The target is a lysozyme inhibitor LprI-like N-terminal domain-containing protein from Vibrionaceae.

Target sequence (residues unprefixed): MKKRFYYPMVAAFILQTFFNTAFADYSKEFDQCIDTWGASTPSVVKCMNEELSKRDKLLNTAYKQYMARIQDFRKEDLRKTQRLWIQYRDAKCGMFYHSESGSGGLEDLSDCMITETIQRTKELNEGW

Starting antibody Fv (heavy chain H: and light chain L:, each numbered sequentially): VH: QVQLVQSGAEVKKPGSSVKVSCKASGGTFARNYIHWVRQAPGQGLEWIGRILFEVGITNYNQKFKGRATITADKSTSTAYMELSSLRSEDTAVYYCAREKGPGIYYLEYWGQGTLVTVSS VL: QIQLTQSPSSLSASVGDRVTITCSASSSIEDIYWYQQKPGKAPKAWIYYDDLLASGVPSRFSGSGSGTDYTLTISSLQPEDFATYYCQQSDDDPWTFGGGTKVEIK

This is the structural model for those sequences.
Amino acid sequence: MKKRFYYPMVAAFILQTFFNTAFADYSKEFDQCIDTWGASTPSVVKCMNEELSKRDKLLNTAYKQYMARIQDFRKEDLRKTQRLWIQYRDAKCGMFYHSESGSGGLEDLSDCMITETIQRTKELNEGW
Amino acid sequence: QVQLVQSGAEVKKPGSSVKVSCKASGGTFARNYIHWVRQAPGQGLEWIGRILFEVGITNYNQKFKGRATITADKSTSTAYMELSSLRSEDTAVYYCAREKGPGIYYLEYWGQGTLVTVSS
Amino acid sequence: QIQLTQSPSSLSASVGDRVTITCSASSSIEDIYWYQQKPGKAPKAWIYYDDLLASGVPSRFSGSGSGTDYTLTISSLQPEDFATYYCQQSDDDPWTFGGGTKVEIK
């Protein structure tokens, strides 16, 4: 009886796979954009640019909220941290794009930018 | 270093067209959006539109839709802006400009500007 | 389209003065950008993401604001600061600029 409950392990694996796909980092609007424009490289880059624009707005909201709740004497340190983080993100994600990489490198760069921006938004929302 | 070099000044008659070129070179963040912005004498800045250089996706200010055409030639690293049905109000310095990098929504690099004069 | 209204359109000030330029948006925006332009030159990026100074911009410049109301402040005006300053938004297409604020020597 209990060993046959381990056969739901196959069903639990299917459910776990479903839950893993349901936790994709990109927004639902990105999926809708792909559905509308298709999965060709130009369309994916367009949809990624729209996703990044959305994530940039969320980032700046998080940055402003954290800035508002810290003491005045720490605010310049936060500005310095944000400038350094922008430089770090640009340098890191820029490694994916080279004149020899073609348009595929632009997709990888865009994904890096989106992922880094999501992570930084979480850091700013948590504070330190 | 990123450089944007534009074509020379032009004098045009009303009703004609002008095509301004912008050659991009240098930098580690090549192949971003190229934007076009104009400035009439003694006036402010007006956004015309942009092109995502690598894939040719364009966005236009509705004010110029139907008159402005923005294109890119990847083989020469050159963007173009063509404005048709010219009027005296189109007399301006036309700038091309580039964002610092992908996902950066301000203009870090500017061409030297191209004066377009529309006179009868 | 998001309209940006700069105030004042021009001002006269002396070296050493504190100068404040405002930029008001017709609807809420997340990001404001500032440019400095000198006669016969292309604009230069000056302040980005509301309050981050572009490379080489002196610390006497600062930016602040949120929602619809943004400011650029020069704490102690210097001779090289006499220029026209523009705000810009990229929250929505078309991108728009403020009308500019010309800062002149008194």
């Amino acid at each position: 009886m209990k060993k046959r409950f381990y056969y739901p392990m196959v069903a639990a694996f299917i459910l776990q796979t479903f839950f893993n796909t349901a936790f994709a980092d990109y927004s639902k609007e990105f999926d809708q954009c792909i559905d509308t424009w298709g999965a060709s490289t130009p369309s994916v880059v367009k949809c990624m640019n729209e996703e990044l624009s959305k994530r940039d707005k969320l980032l700046n909201t998080a940055y402003k909220q954290y800035m508002a709740r810290i003491q005045d004497f720490r605010k310049e340190d936060l500005r310095k941290t944000q400038r350094l983080w922008i430089q770090y993100r640009d340098a890191k994600c820029g490694m994916f794009y080279h004149s020899e990489s073609g348009s595929g490198g632009l997709e990888d760069l865009s994904d890096c930018m989106i992922t880094e921006t999501i992570q930084r938004t979480k850091e700013l929302n948590e504070g330190w | 270093q990123v450089q944007l070099v534009q074509s020379g000044a032009e004098v045009k008659k009303p009703g004609s067209s002008v095509k301004v070129s912008c050659k991009a070179s240098g930098g580690t963040f090549a192949r971003n959006y190229i934007h076009w912005v104009r400035q009439a004498p003694g006036q402010g800045l007006e956004w015309i539109g942009r092109i995502l250089f690598e894939v040719g996706i364009t966005n236009y200010n509705q004010k110029f839709k139907g008159r402005a055409t923005i294109t890119a030639d990847k083989s020469t690293s050159t963007a173009y802006m063509e404005l048709s049905s010219l009027r005296s109000e189109d007399t301006a310095v036309y700038y091309c400009a580039r964002e610092k990098g992908p996902g950066i929504y301000y203009l870090e690099y500017w061409g030297q500007g191209t004066l377009v004069t529309v006179s009868s | 389209q998001i309209q940006l209204t700069q105030s004042p359109s021009s001002l006269s000030a002396s070296v050493g003065d504190r100068v404040t330029i405002t930029c008001s948006a017709s609807s809420s925006i997340e990001d404001i950008y500032w440019y400095q332009q000198k006669p016969g030159k292309a604009p230069k990026a000056w302040i980005y993401y509301d309050d981050l100074l572009a490379s080489g911009v002196p610390s006497r410049f600062s930016g602040s604001g949120s929602g619809t109301d943004y400011t650029l402040t020069i704490s102690s005006l210097q001779p090289e600061d006499f220029a026209t300053y523009y705000c810009q938004q990229s929250d929505d297409d078309p991108w728009t600029f403020g009308g500019g604020t010309k800062v002149e020597i008194k």

Every structure and change in binding here is predicted, not measured.

## Trial 1

Is H:R31->Y + L:D50->E predicted to improve on the starting design?

Result: No, they are roughly equal, so the start remains the working design. H:Y31 rests against V45 and L106 where arginine met Y97, while L:E50 touches K64 without the former salt bridge. A hydrophobic gain may offset an electrostatic loss.

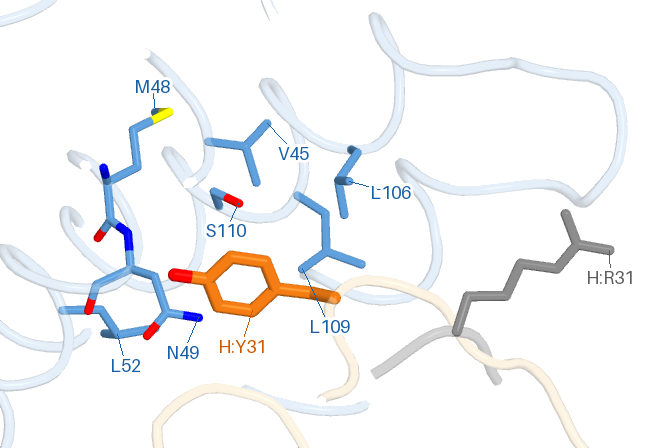
H:R31->Y near V45 and L106, with the old side chain overlaid in gray, the new one orange and target residues blue. The close-ups each come from a single predicted structure, whose polar contacts are dashed; the text counts only contacts that most of the models share.

## Trial 2

Is H:F29->L + H:P102->R favorable for predicted binding?

Result: No, unfavorable. H:L29 loses the phenylalanine's contact with D90. H:R102 keeps L109 and reaches M113, but a charge may sit poorly among these hydrophobic side chains.

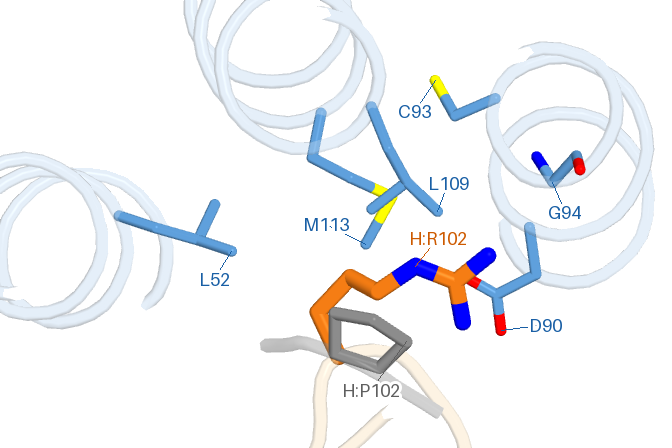
H:P102->R with L109 and M113.

## Trial 3

Would switching to H:G103->A + L:Y49->E improve modelled binding?

Result: No, a large setback. H:G103 originally brushes L52, D56 and M113, while L:Y49 hydrogen-bonds to D56 and lies against I86. The variant cannot be placed reliably, though glutamate beside D56 would plausibly be repelled.

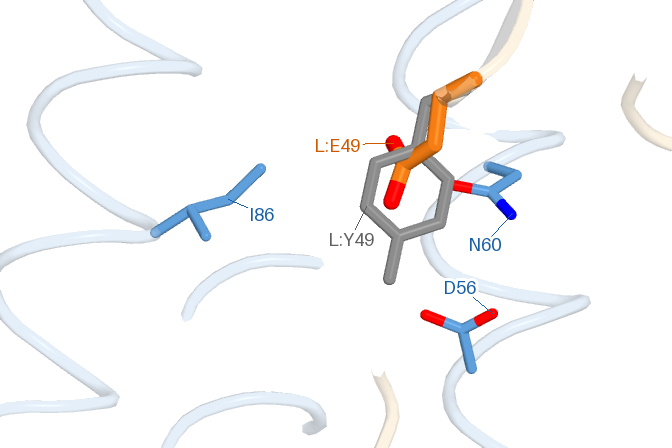
L:Y49->E with D56, N60 and I86.

## Trial 4

Does L:E30->S + L:D51->I help or hurt predicted binding?

Result: It hurts, and the binding geometry becomes uncertain. In the working design, L:E30 hydrogen-bonds to T61, and L:D51 bonds to Y63 and pairs with R79. Isoleucine can make neither of the aspartate's polar interactions, which may contribute.

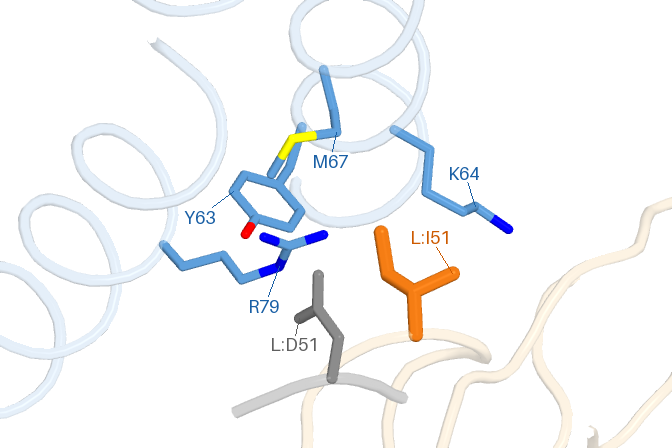
L:D51->I with Y63 and R79.

## Trial 5

Is L:I29->A + L:Y49->A expected to beat the working design?

Result: No, a step backward. No dependable structure emerges. L:I29 only grazes K64, so removing the tyrosine that spans D56 and I86 seems the likelier cause.

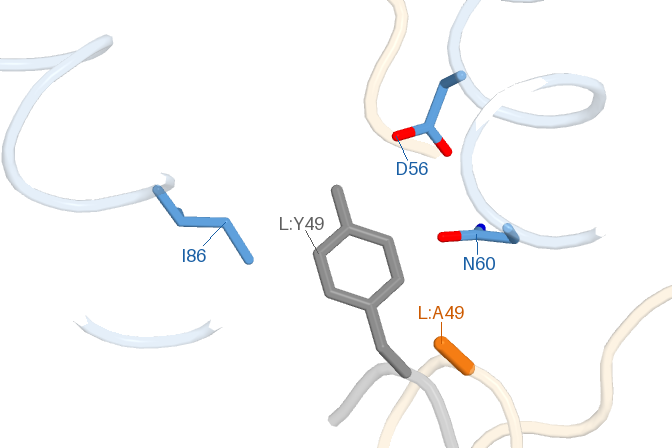
L:Y49->A with D56, N60 and I86.

## Trial 6

Do the predictions favor H:R31->A + H:G103->A?

Result: Yes, strongly, and this becomes the working design. H:A31 meets L109 where arginine met Y97, and H:A103 sits lightly against L52, R89 and M113. Nearby, H:P102 gains contact with D90, and H:Y105 moves its hydrogen bond from the backbone of S53 to that of L52.

The loops may be settling into a better fit, but neither alanine can take sole credit. The presence of H:A103 here does suggest that L:Y49->E drives the loss in trial 3.

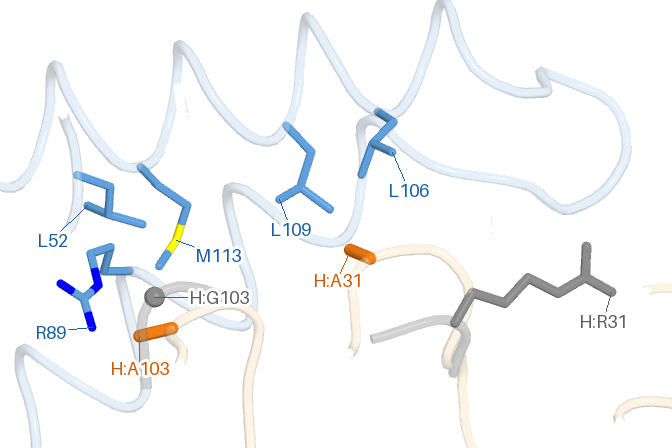
H:R31->A + H:G103->A, old overlaid on new, with L52, R89, L109 and M113.

## Trial 7

Would adopting H:L52->F + L:E30->D improve computed binding?

Result: No, a setback. H:F52 sits more firmly against V45 and L106, but the shorter L:D30 loses the hydrogen bond to T61, and H:E54 no longer leans on Y97. Those losses may outweigh the added packing.

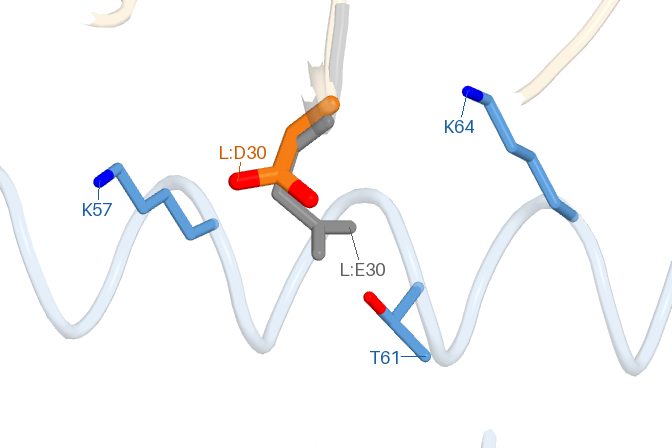
L:E30->D with K57, T61 and K64.

## Trial 8

Is H:A103->S + L:Y49->W predicted to help or hurt?

Result: It hurts badly. H:S103 gains hydrogen bonds to D56 and R89, while L:W49 keeps the tyrosine's neighbors but loses its bond to D56. The tyrosine hydroxyl may matter, or serine's bonds may not repay the cost of shedding water.

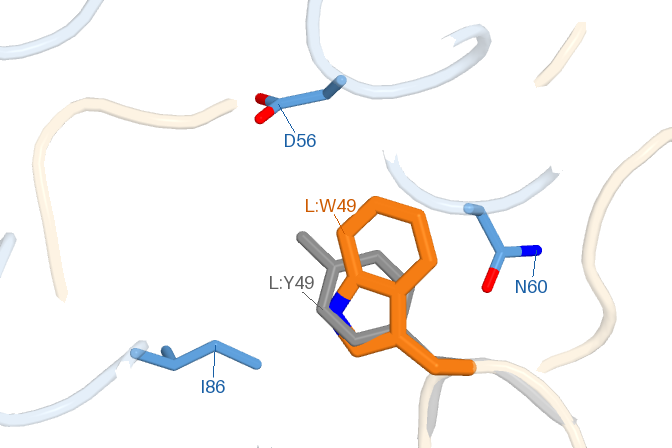
L:Y49->W with D56, N60 and I86.

## Trial 9

Is H:P102->G + L:L53->Q a predicted improvement?

Result: No, a step backward. L:Q53 gains a hydrogen bond to R83, but glycine gives up proline's packing against D90, L109 and M113, and H:E54 loses hold of Y97. A looser, more flexible heavy-chain loop could be responsible.

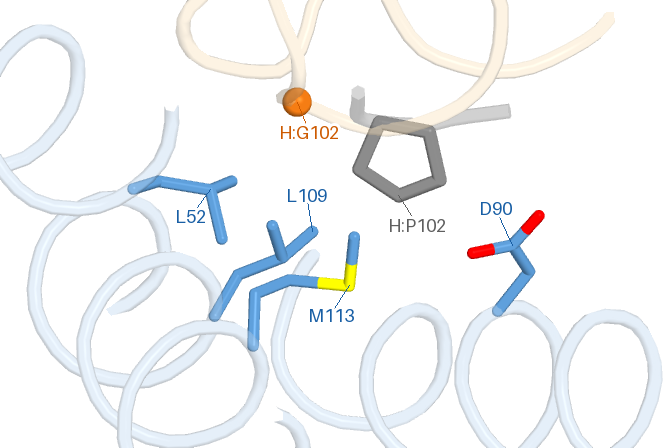
H:P102->G with D90, L109 and M113.

## Trial 10

Is H:G101->S + H:Y105->K favorable for modelled binding?

Result: Yes, favorable, and both changes carry forward. H:S101 hydrogen-bonds to D90, which glycine hardly reaches. H:K105 has no stable partner here, giving up tyrosine's contacts with L52 and D56.

Between them, H:A103 settles against L52 and H:I104 against I86, while H:P102 leaves D90 and L109. The benefit may come from the new bond, the repacking or both.

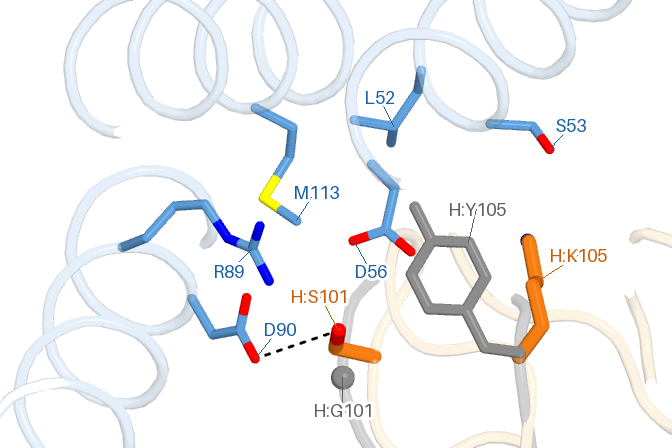
H:G101->S + H:Y105->K with L52, S53, D56 and D90.

## Trial 11

Would moving to H:P102->L + L:D31->N strengthen predicted binding?

Result: Yes, an improvement, and both changes join the working design. H:L102 meets hydrophobic L109 where proline met M113. L:N31 stays against N60, losing a hydrogen bond there and a salt bridge to K64, but it also removes a negative charge near D56. Less repulsion and a better hydrophobic fit are both plausible reasons.

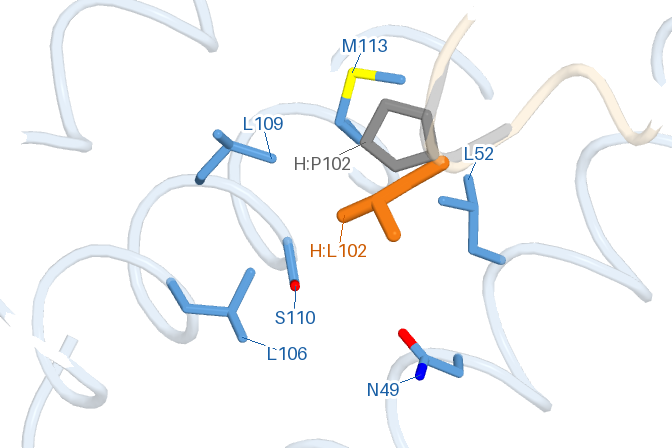
H:P102->L with L106, L109 and M113.

## Trial 12

Does H:A103->K + L:D51->N help or hurt computed binding?

Result: It hurts greatly, leaving no trustworthy arrangement to inspect. Lysine may be too long for alanine's place against L52, and neutral asparagine cannot preserve the salt bridge to R79.

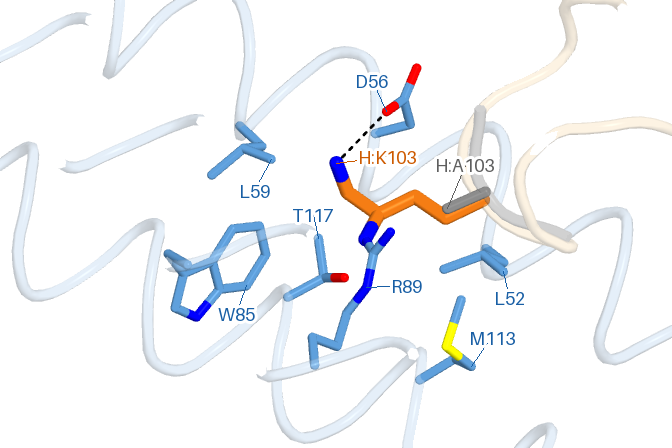
H:A103->K with L52, D56, R89 and M113.

## Trial 13

Is H:E54->N + L:D51->K expected to improve on the working design?

Result: No, a large step backward. H:E54 normally hydrogen-bonds to Y97 and the S103 backbone, which shorter asparagine may not reach. L:K51 would face R79 with a like charge. The variant's placement is uncertain, so both explanations are tentative.

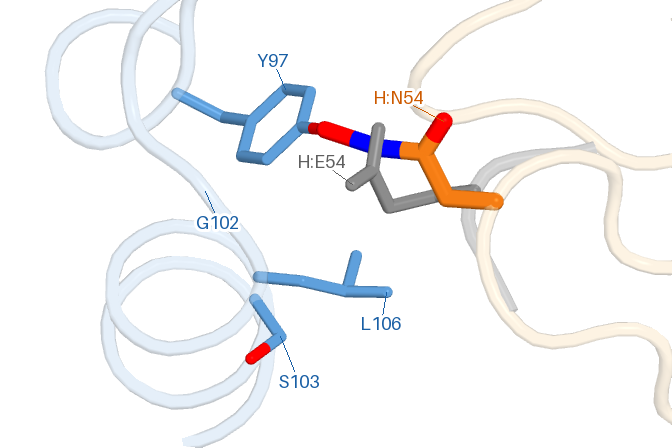
H:E54->N with Y97, G102, S103 and L106.

## Trial 14

Do the predictions favor L:Y49->L + L:L52->D?

Result: No, the pair is strongly unfavorable. L:L49 loses D56 and N60 and only skims I86. L:D52 forms a salt bridge with R83, apparently too little compensation when leucine's packing across R79, Q82 and R83 also disappears.

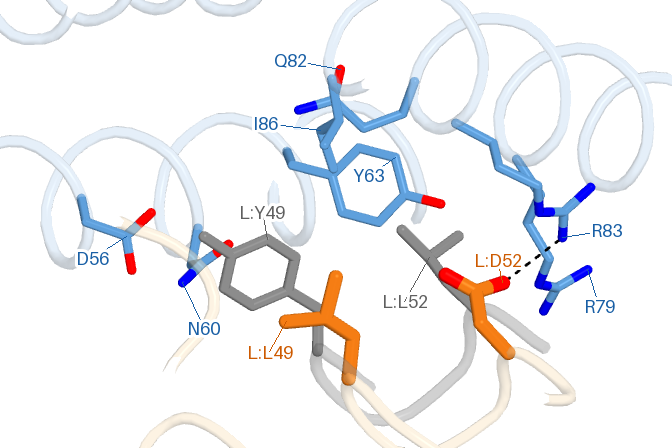
L:Y49->L + L:L52->D with D56, R79, R83 and I86.

## Trial 15

Would swapping in H:E54->V + H:A103->L improve predicted binding?

Result: No, a setback. H:V54 keeps only L106, losing glutamate's hydrogen bonds to Y97 and S103. H:L103 retains L52 and adds D56, a charged partner that probably suits leucine poorly.

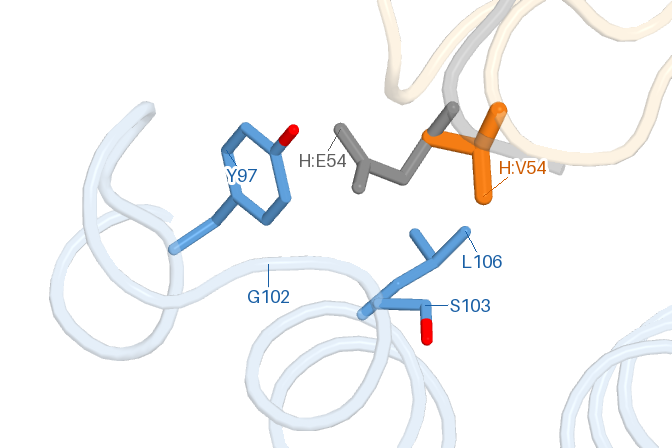
H:E54->V with Y97, S103 and L106.

## Trial 16

Is L:Y48->R + L:L52->Q expected to help or hurt?

Result: It hurts considerably. Framework position L:48 loses its faint contact with R83 and I86, and L:Q52 merely brushes Y63 and R83 where leucine covers R79, Q82 and R83. H:I104 also leaves I86, so lost packing is a likely cause.

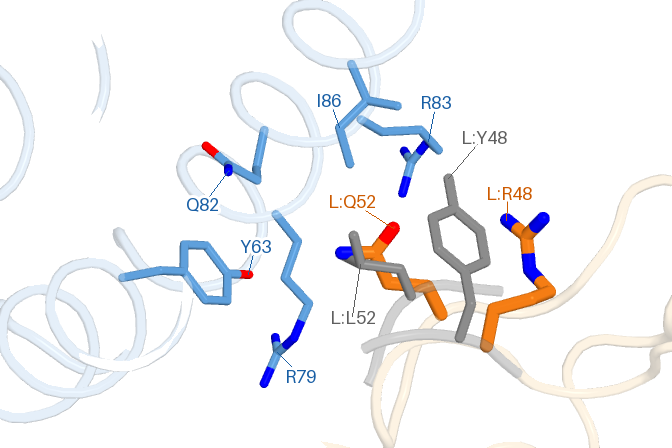
L:Y48->R + L:L52->Q with R79, Q82, R83 and I86.

## The final design and its lessons

The best design comes from trial 11 and is predicted to bind far better than the start. It carries H:R31->A + H:G101->S + H:P102->L + H:G103->A + H:Y105->K + L:D31->N.

Final sequence: VH: QVQLVQSGAEVKKPGSSVKVSCKASGGTFAANYIHWVRQAPGQGLEWIGRILFEVGITNYNQKFKGRATITADKSTSTAYMELSSLRSEDTAVYYCAREKSLAIKYLEYWGQGTLVTVSS VL: QIQLTQSPSSLSASVGDRVTITCSASSSIENIYWYQQKPGKAPKAWIYYDDLLASGVPSRFSGSGSGTDYTLTISSLQPEDFATYYCQQSDDDPWTFGGGTKVEIK

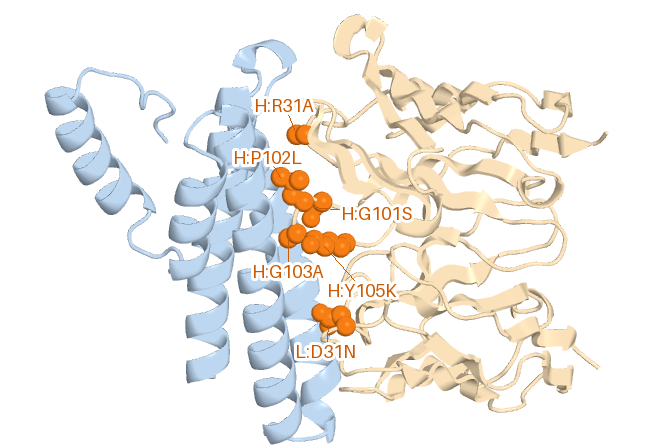
The final complex, with the target pale blue, the binder pale orange and side chains changed from the start as orange spheres.

Because changes always come in pairs, preferences at single positions are inferences. On the heavy chain, the predictions favor small alanines at H:31 and H:103, hydrophobic H:L102 and H:I104 against L109 and I86, and well-placed hydrogen bonds: H:E54 to Y97 and S103, H:S101 to D90 and, in the final model, H:K105 to S53.

On the light chain, they favor tyrosine at L:49 for D56 and I86, aspartate at L:51 for Y63 and R79, and leucine at L:52 across R79, Q82 and R83. They also prefer glutamate's reach at L:30 for T61, and a neutral L:31 near D56.

They weigh against bulky or polar residues at H:103, glycine or arginine at H:102, like charges facing D56 or R79, and trading broad packing for an isolated polar bond.